# Designing a minibinder against a sigma-70 factor

The target is a DNA-directed RNA polymerase sigma-70 factor from Bacteroidota.

Target sequence: MNDRTAQQQLYMHFYDDMYRLCYRYVTEPHAAVSVVNDGFLKVFKNIHQYNETAGAFRPWLKRVMVNTAIDYLRKKKTDIKVVEMSGVYEPAQEETGLNLKWSQQDLLRCLNQLPAMTRMVVNLVAFEGYSHREIAQQLDISEGASRWHLSEARKRLKQVLAIHR

Starting binder sequence: MNEDEKESLKMLIKAYKELKRYIQSGGTDPEQFEKLLKKFRKYKFMYLFFRNVFGDSDDDDDDD

Folding the sequences together gives this model.
Amino acid sequence: MNDRTAQQQLYMHFYDDMYRLCYRYVTEPHAAVSVVNDGFLKVFKNIHQYNETAGAFRPWLKRVMVNTAIDYLRKKKTDIKVVEMSGVYEPAQEETGLNLKWSQQDLLRCLNQLPAMTRMVVNLVAFEGYSHREIAQQLDISEGASRWHLSEARKRLKQVLAIHR
Amino acid sequence: MNEDEKESLKMLIKAYKELKRYIQSGGTDPEQFEKLLKKFRKYKFMYLFFRNVFGDSDDDDDDD
């Protein structure tokens, strides 16, 4: 079960999903590749422990990836904001048969515009299901700060999406 | 529930049912499975974005 062939199959099966997850945090393609690969290395080192601790594999895999992305951002400790080089990416021209105003890429670009801490809070709440208490512990901030970051993100994203119409 | 949340939820449900039906029918084509899974994941991301960023906080109807 835990041979190199099984590791390769697991990597290939989950890579795109985990890359997209990591990208939502780090927002830079090369960093996302680095983070997702570091996460898989951690997974492969600890996969025997997973089987014995029970629980669904995918949630555990996601937790490893989220923690790796957060550690990357905290170690980077970039000066102020890591929202840079965000050239104007033209929104995809959706063929409006689906009645959706926004593409997946438009929403990802909105997330990319948030400051790193704010983006981490949004990701943890919206996609990972964390409570503000859990976020406070994970990011070493107060619960109030976590709520504030979410409130700021909502204000910012409403402005961007309303401007984009 | 806002308009974007409603539409993304509608598309998510449709994608989920299509994926489930393919699996239940015994489908084994890797290309078709990947296509269905990608569509499901796209609409799940969009739904969660609109639901949890702009909606009330809580989405208890997870996607098993």

All structures and outcomes here are computed predictions, and real binding may differ.

## 1. E7I/Y43L/M46N/F49W

With E7I/Y43L/M46N/F49W in the starting binder, predicted binding is greatly reduced. Originally, binder E7, Y43 and M46 all touch target L100, while F49 nestles among target L107, L111, F127 and L157. The variant cannot be placed reliably. Tryptophan may crowd this hydrophobic site and asparagine may be too polar beside it, but their effects cannot be separated.

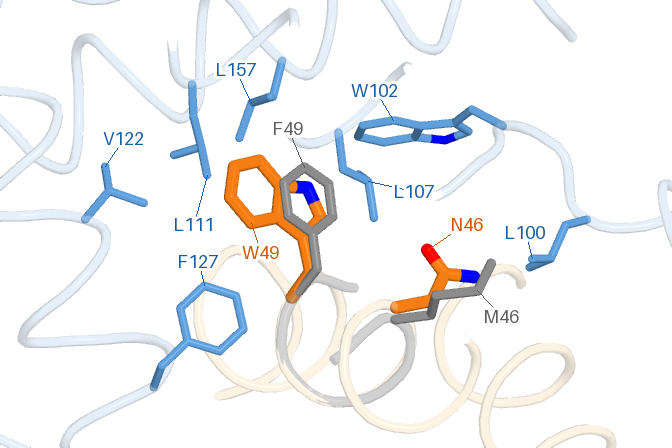
F49W and M46N near target L100, L107, L111 and F127, with old side chains gray, new ones orange and target residues blue. Dashes in these pictures mark polar contacts in a single prediction; the discussion ignores those that don't recur across predictions.

## 2. D4I/F45Q/V53Q/F54D

The D4I/F45Q/V53Q/F54D design is far inferior to the start by the score, and its position on the target is uncertain. It removes two rings from the binder's second helix: F45, which lies against target L107, L108, L111 and F127, and F54, which meets target L157, K158 and L161. Polar replacements probably cover these leucines poorly.

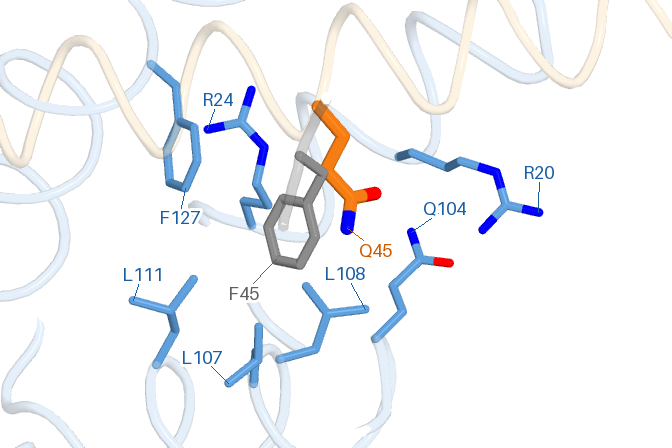
F45Q, superimposed on the earlier pose, near target R24, L107, L108, L111 and F127.

## 3. F50Y/V53E

F50Y/V53E sharply reduces predicted binding, so the start remains the best design so far. Binder F50 rests on target W102 and L107, and the backbone of V53 hydrogen-bonds to target R154. No dependable arrangement emerges for the variant. Burying a hydroxyl or a carboxylate could be costly here, since both must give up water.

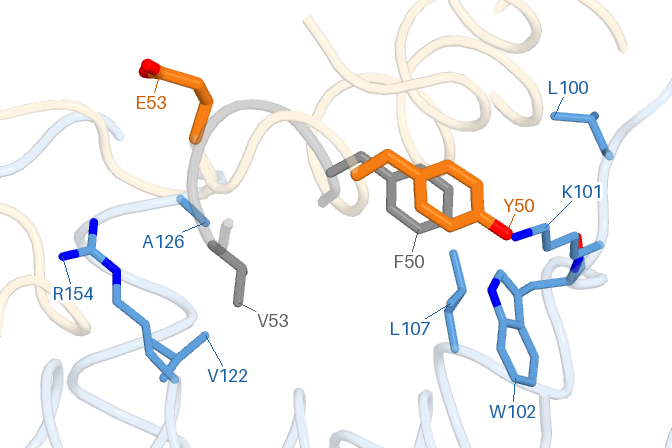
F50Y and V53E, overlaid on the earlier pose, with target W102, L107, V122 and R154.

## 4. E34K/D59A

Predicted binding improves with E34K/D59A, and both substitutions are carried forward. Binder E34, in the second helix, sits near the similarly charged target D16, whereas K34 has no persistent partner. Loop position 59 has none before or after. Relief of charge repulsion is a plausible cause, although neither substitution is tested alone.

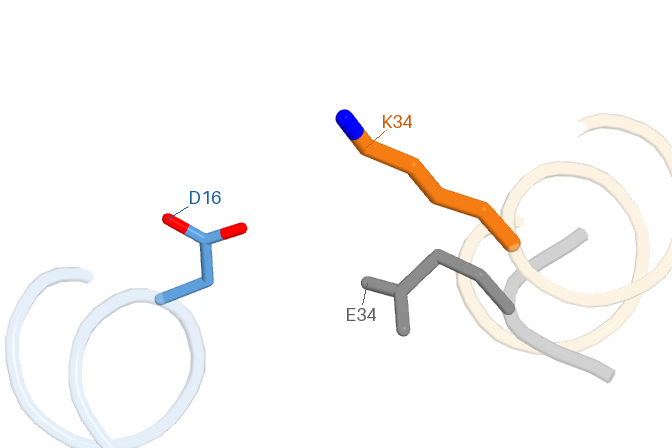
E34K with target D16.

## 5. S8M/F54Y

Adding S8M/F54Y leaves predicted binding essentially unchanged, and the pair is not kept. In the first helix, binder M8 leans on target L100, which serine only grazed. Y54 retains target K158 and L161 but loses L157 and I163. The binder also shifts, its D4 forming a salt bridge with target R165 while M46 leaves target L100, so gains and losses may cancel.

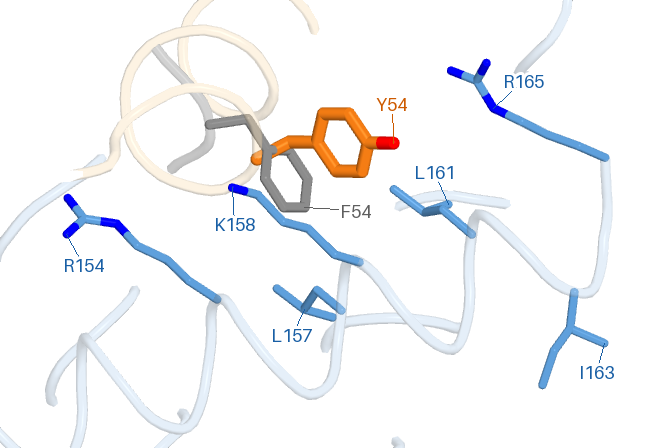
F54Y beside target L157, K158, L161 and I163.

## 6. M1F/F49Y

M1F/F49Y is inferior by the score to the best design so far. At the binder's N terminus, F1 gains contact with target K158 and L161. Y49 hydrogen-bonds to the backbone of target L107 and still touches F127, but loses L111, L157 and L161. Satisfying the hydroxyl may draw the ring away from its hydrophobic neighbors, a cost that a new hydrogen bond need not repay.

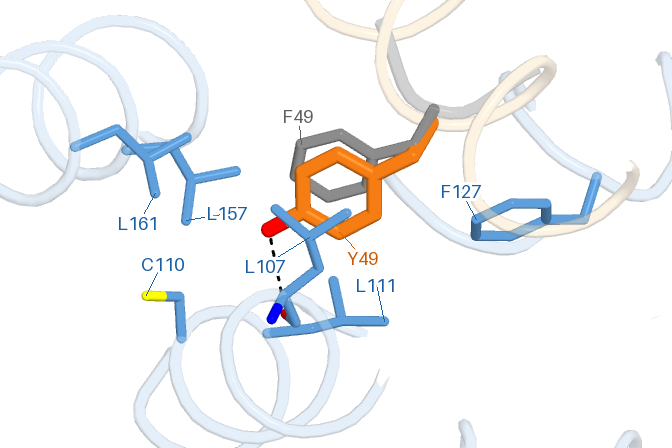
F49Y among target L107, L111, F127, L157 and L161.

## 7. M1D/V53G

After M1D/V53G, predicted binding is reduced. Binder position 1 has no lasting contact in either form. V53 lightly brushes target V122, A126, R154 and L157, while glycine reaches only R154. The binder moves, separating its F49 from target F127 and breaking the hydrogen bond from N52 to target A126. Flexible glycine may loosen the end of the second helix.

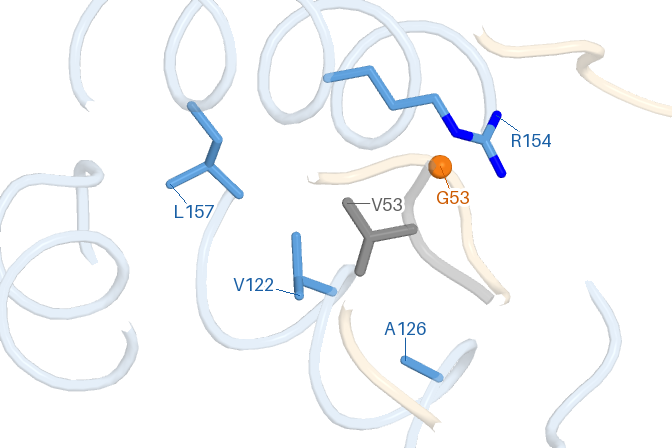
V53G near target V122, A126, R154 and L157.

## 8. K42Q/L48F

The pair K42Q/L48F reduces predicted binding. In the binder's second helix, position 42 switches from target Q104 to E95, while position 48 stays against target F127. Nearby, binder R41 stops packing against target D17. These rearrangements do not clearly explain the decline.

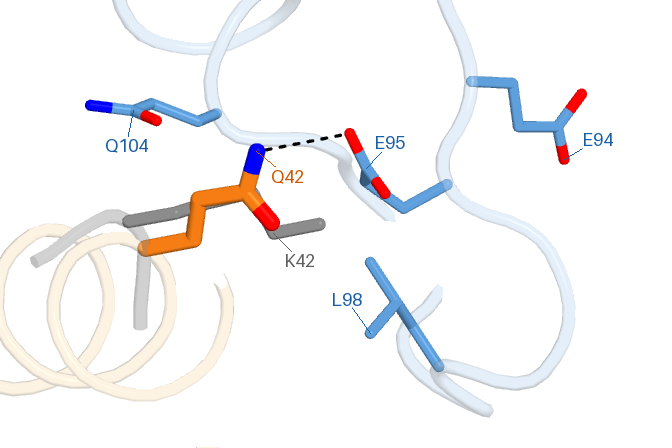
K42Q with target E94, E95, L98 and Q104.

## 9. E7R/F45V/L48R/F49D

Combining E7R/F45V/L48R/F49D gives a design that is far inferior by the score, with no trustworthy placement. Binder F45, L48 and F49 normally gather around target F127, and both rings also reach target L107 and L111. Shrinking one side chain and charging the other two probably dismantles this hydrophobic cluster.

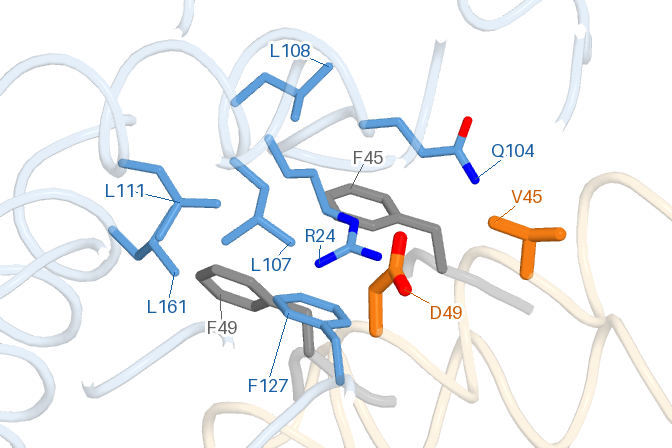
F45V and F49D facing target L107, L108, L111 and F127.

## 10. F45Q/L48W

With F45Q/L48W, predicted binding is again greatly reduced, leaving design 4 as the best design so far. Both original residues touch target F127, and the new contacts cannot be assigned with confidence. Every design that replaces binder F45 fares badly, suggesting that its ring matters, though other substitutions always accompany its loss.

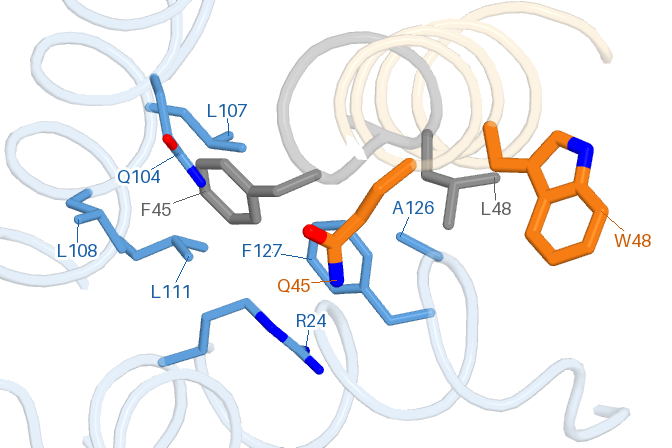
F45Q and L48W near target L107, L111, A126 and F127.

## 11. K38D/N52M/D56K/D58F

K38D/N52M/D56K/D58F greatly improves predicted binding, and all four substitutions are carried forward. Binder K38 holds a positive charge near target R20; D38 makes a salt bridge with it instead, despite lying close to target D16.

Near the end of the second helix, N52M trades a hydrogen bond to the backbone of target A126 for packing against V122, A126, L150 and L157. In the following binder loop, F58 covers target V125, L150 and R154, where aspartate had no stable contact. The backbones of both M52 and F58 hydrogen-bond to target R154, while position 56 remains unengaged.

Binder F50 also gains target L161, and V53 gains target L157 and K158, although M46 and F54 lose some packing. Wider hydrophobic coverage and better charge pairing probably contribute, but no single substitution can take the credit.

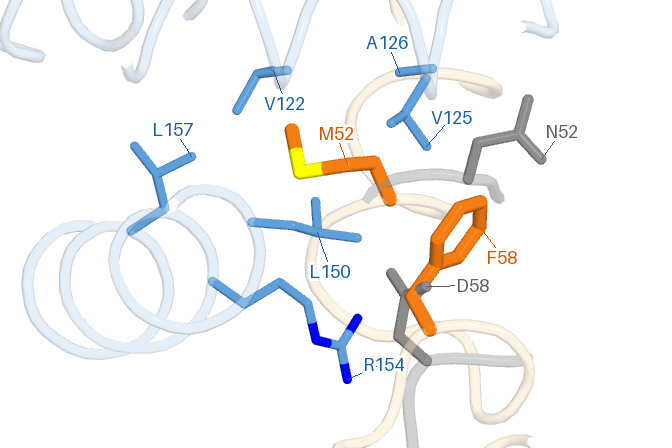
N52M and D58F with target V122, V125, A126, L150, R154 and L157.

## 12. M11L/K35Y

On this new background, M11L/K35Y leaves predicted binding about the same and is not retained. Binder L11 reaches target L100, which M11 does not steadily touch, and position 35 stays out of contact. Extra packing on this target loop seems to add little.

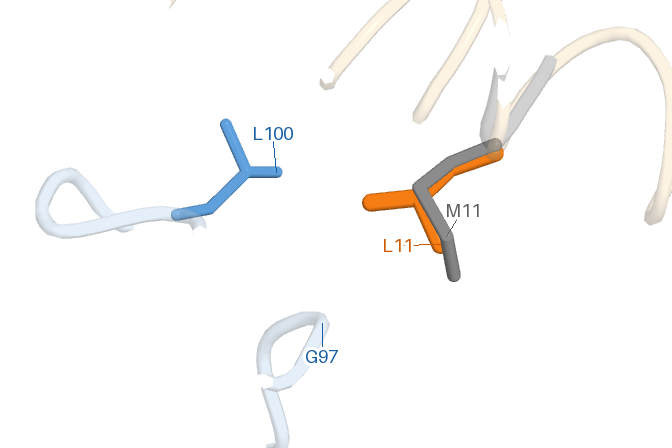
M11L beside target G97 and L100.

## 13. E7Q/F54Y

By the score, E7Q/F54Y is level with the best design so far and is set aside. Binder Q7 keeps target N99 but lets go of L100. Y54 meets target K158 and L161 just as phenylalanine does, suggesting that this site has room for a hydroxyl.

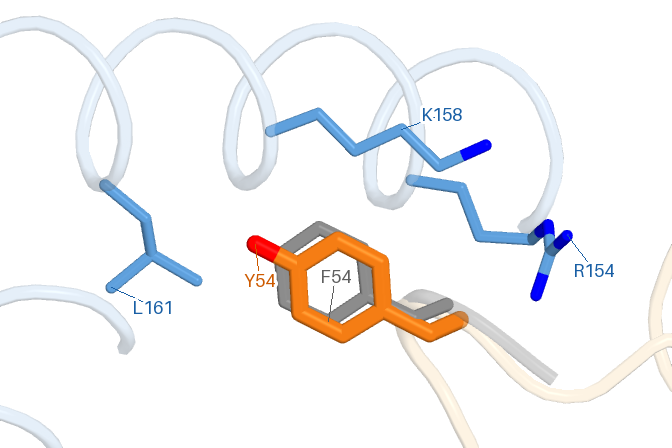
F54Y near target R154, K158 and L161.

## 14. E3P/M11L

E3P/M11L makes no appreciable difference to predicted binding and is not adopted. Binder position 3 only skims target R165 in either form, and proline is often tolerated at the start of a helix. L11 gains target L98 and L100, and binder S8 and M46 also settle against that L100, again without evident benefit.

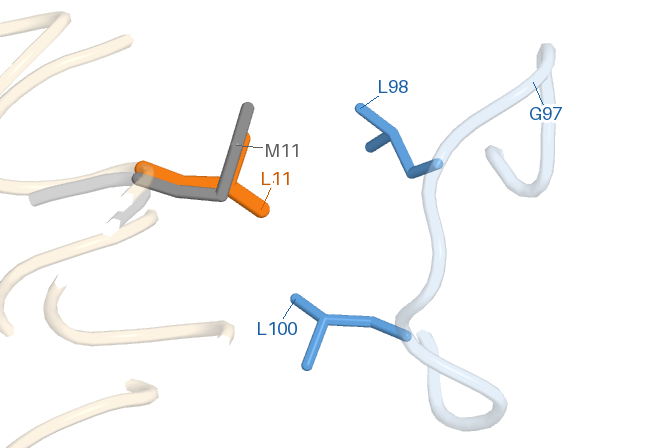
M11L with target G97, L98 and L100.

## 15. K35Y/F54Y

When K35Y/F54Y is introduced, predicted binding is unchanged, and neither substitution is kept. Binder position 35 still lacks a regular partner, and Y54 preserves the contacts with target K158 and L161. Either ring appears to serve here.

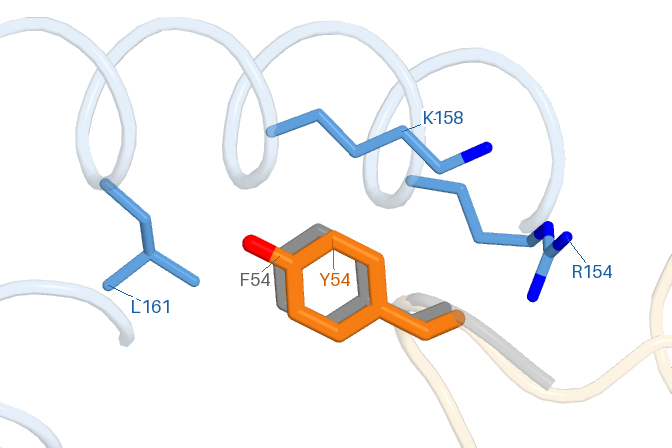
F54Y alongside target R154, K158 and L161.

## 16. L48S/D64E

The L48S/D64E design roughly ties with design 11 by the score and goes no further. Binder S48 still touches target F127, while the C-terminal residue remains free. Tolerance of a small polar side chain suggests that position 48 is peripheral to the hydrophobic cluster.

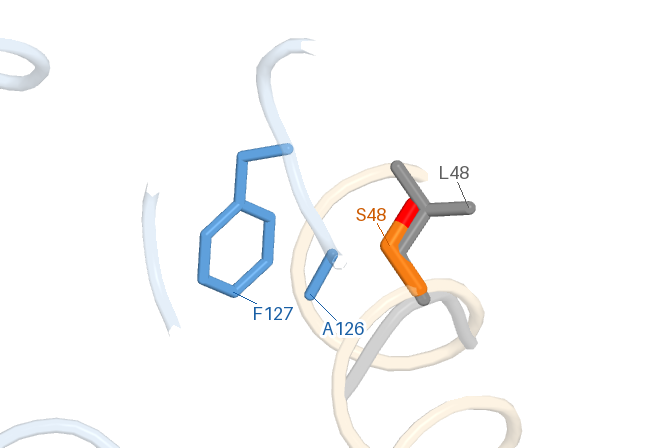
L48S next to target A126 and F127.

## 17. K10E/L12A

With K10E/L12A, predicted binding holds steady, and the pair is dropped. Neither position in the binder's first helix consistently contacts the target before or after, which may explain why even a charge reversal has little effect.

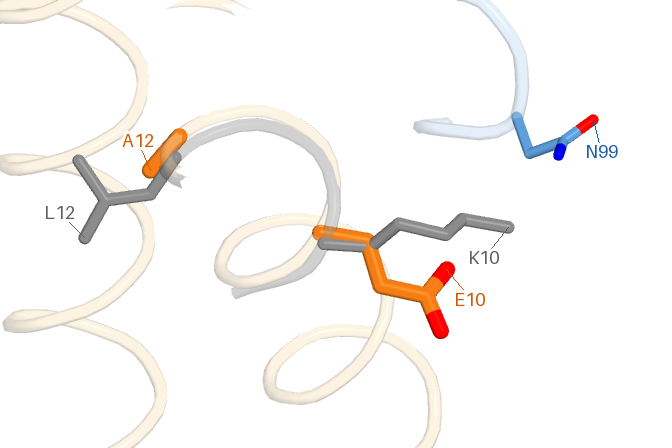
K10E and L12A with target N99.

## 18. E7Q/D64Q

E7Q/D64Q leaves predicted binding effectively unchanged and is not carried forward. Binder Q7 gives up the contacts of glutamate with target N99 and L100, and position 64 has none to lose. The first helix's hold on this loop therefore looks dispensable at position 7.

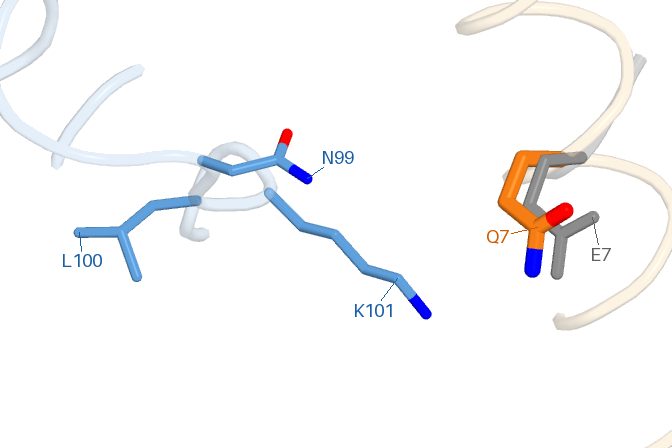
E7Q near target N99, L100 and K101.

## What the target wants from a binder

The best design overall is design 11, which carries E34K/K38D/N52M/D56K/D58F/D59A. It is far superior to the start by the score, and its interface is predicted with confidence.

Final binder sequence: MNEDEKESLKMLIKAYKELKRYIQSGGTDPEQFKKLLDKFRKYKFMYLFFRMVFGKSFADDDDD

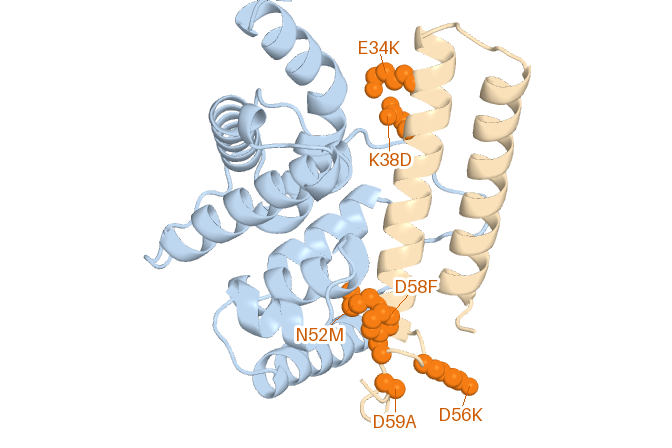
The final complex, with the target pale blue, the binder pale orange and side chains that differ from the start as orange spheres.

The predictions favor a hydrophobic face on the binder's second helix, with phenylalanines at 45, 49 and 50 covering the target surface formed by W102, L107, L111, F127 and L157. They favor extending that face with methionine at 52 and phenylalanine at 58 toward target V122, V125 and L150, while the binder backbone hydrogen-bonds to target R154. Valine suits position 53, and either phenylalanine or tyrosine suits 54.

At the charged edge, the preferred binder pairs D38 with target R20, pairs R41 with target D16 and D17, and has no acid at 34. Extra packing from the first helix onto the loop around target L100 brings little predicted gain.

The changes to avoid, judging from substitutions made in combination, are small or polar residues at 45, tryptophan, tyrosine or aspartate at 49, tyrosine at 50, and glycine, glutamine or glutamate at 53.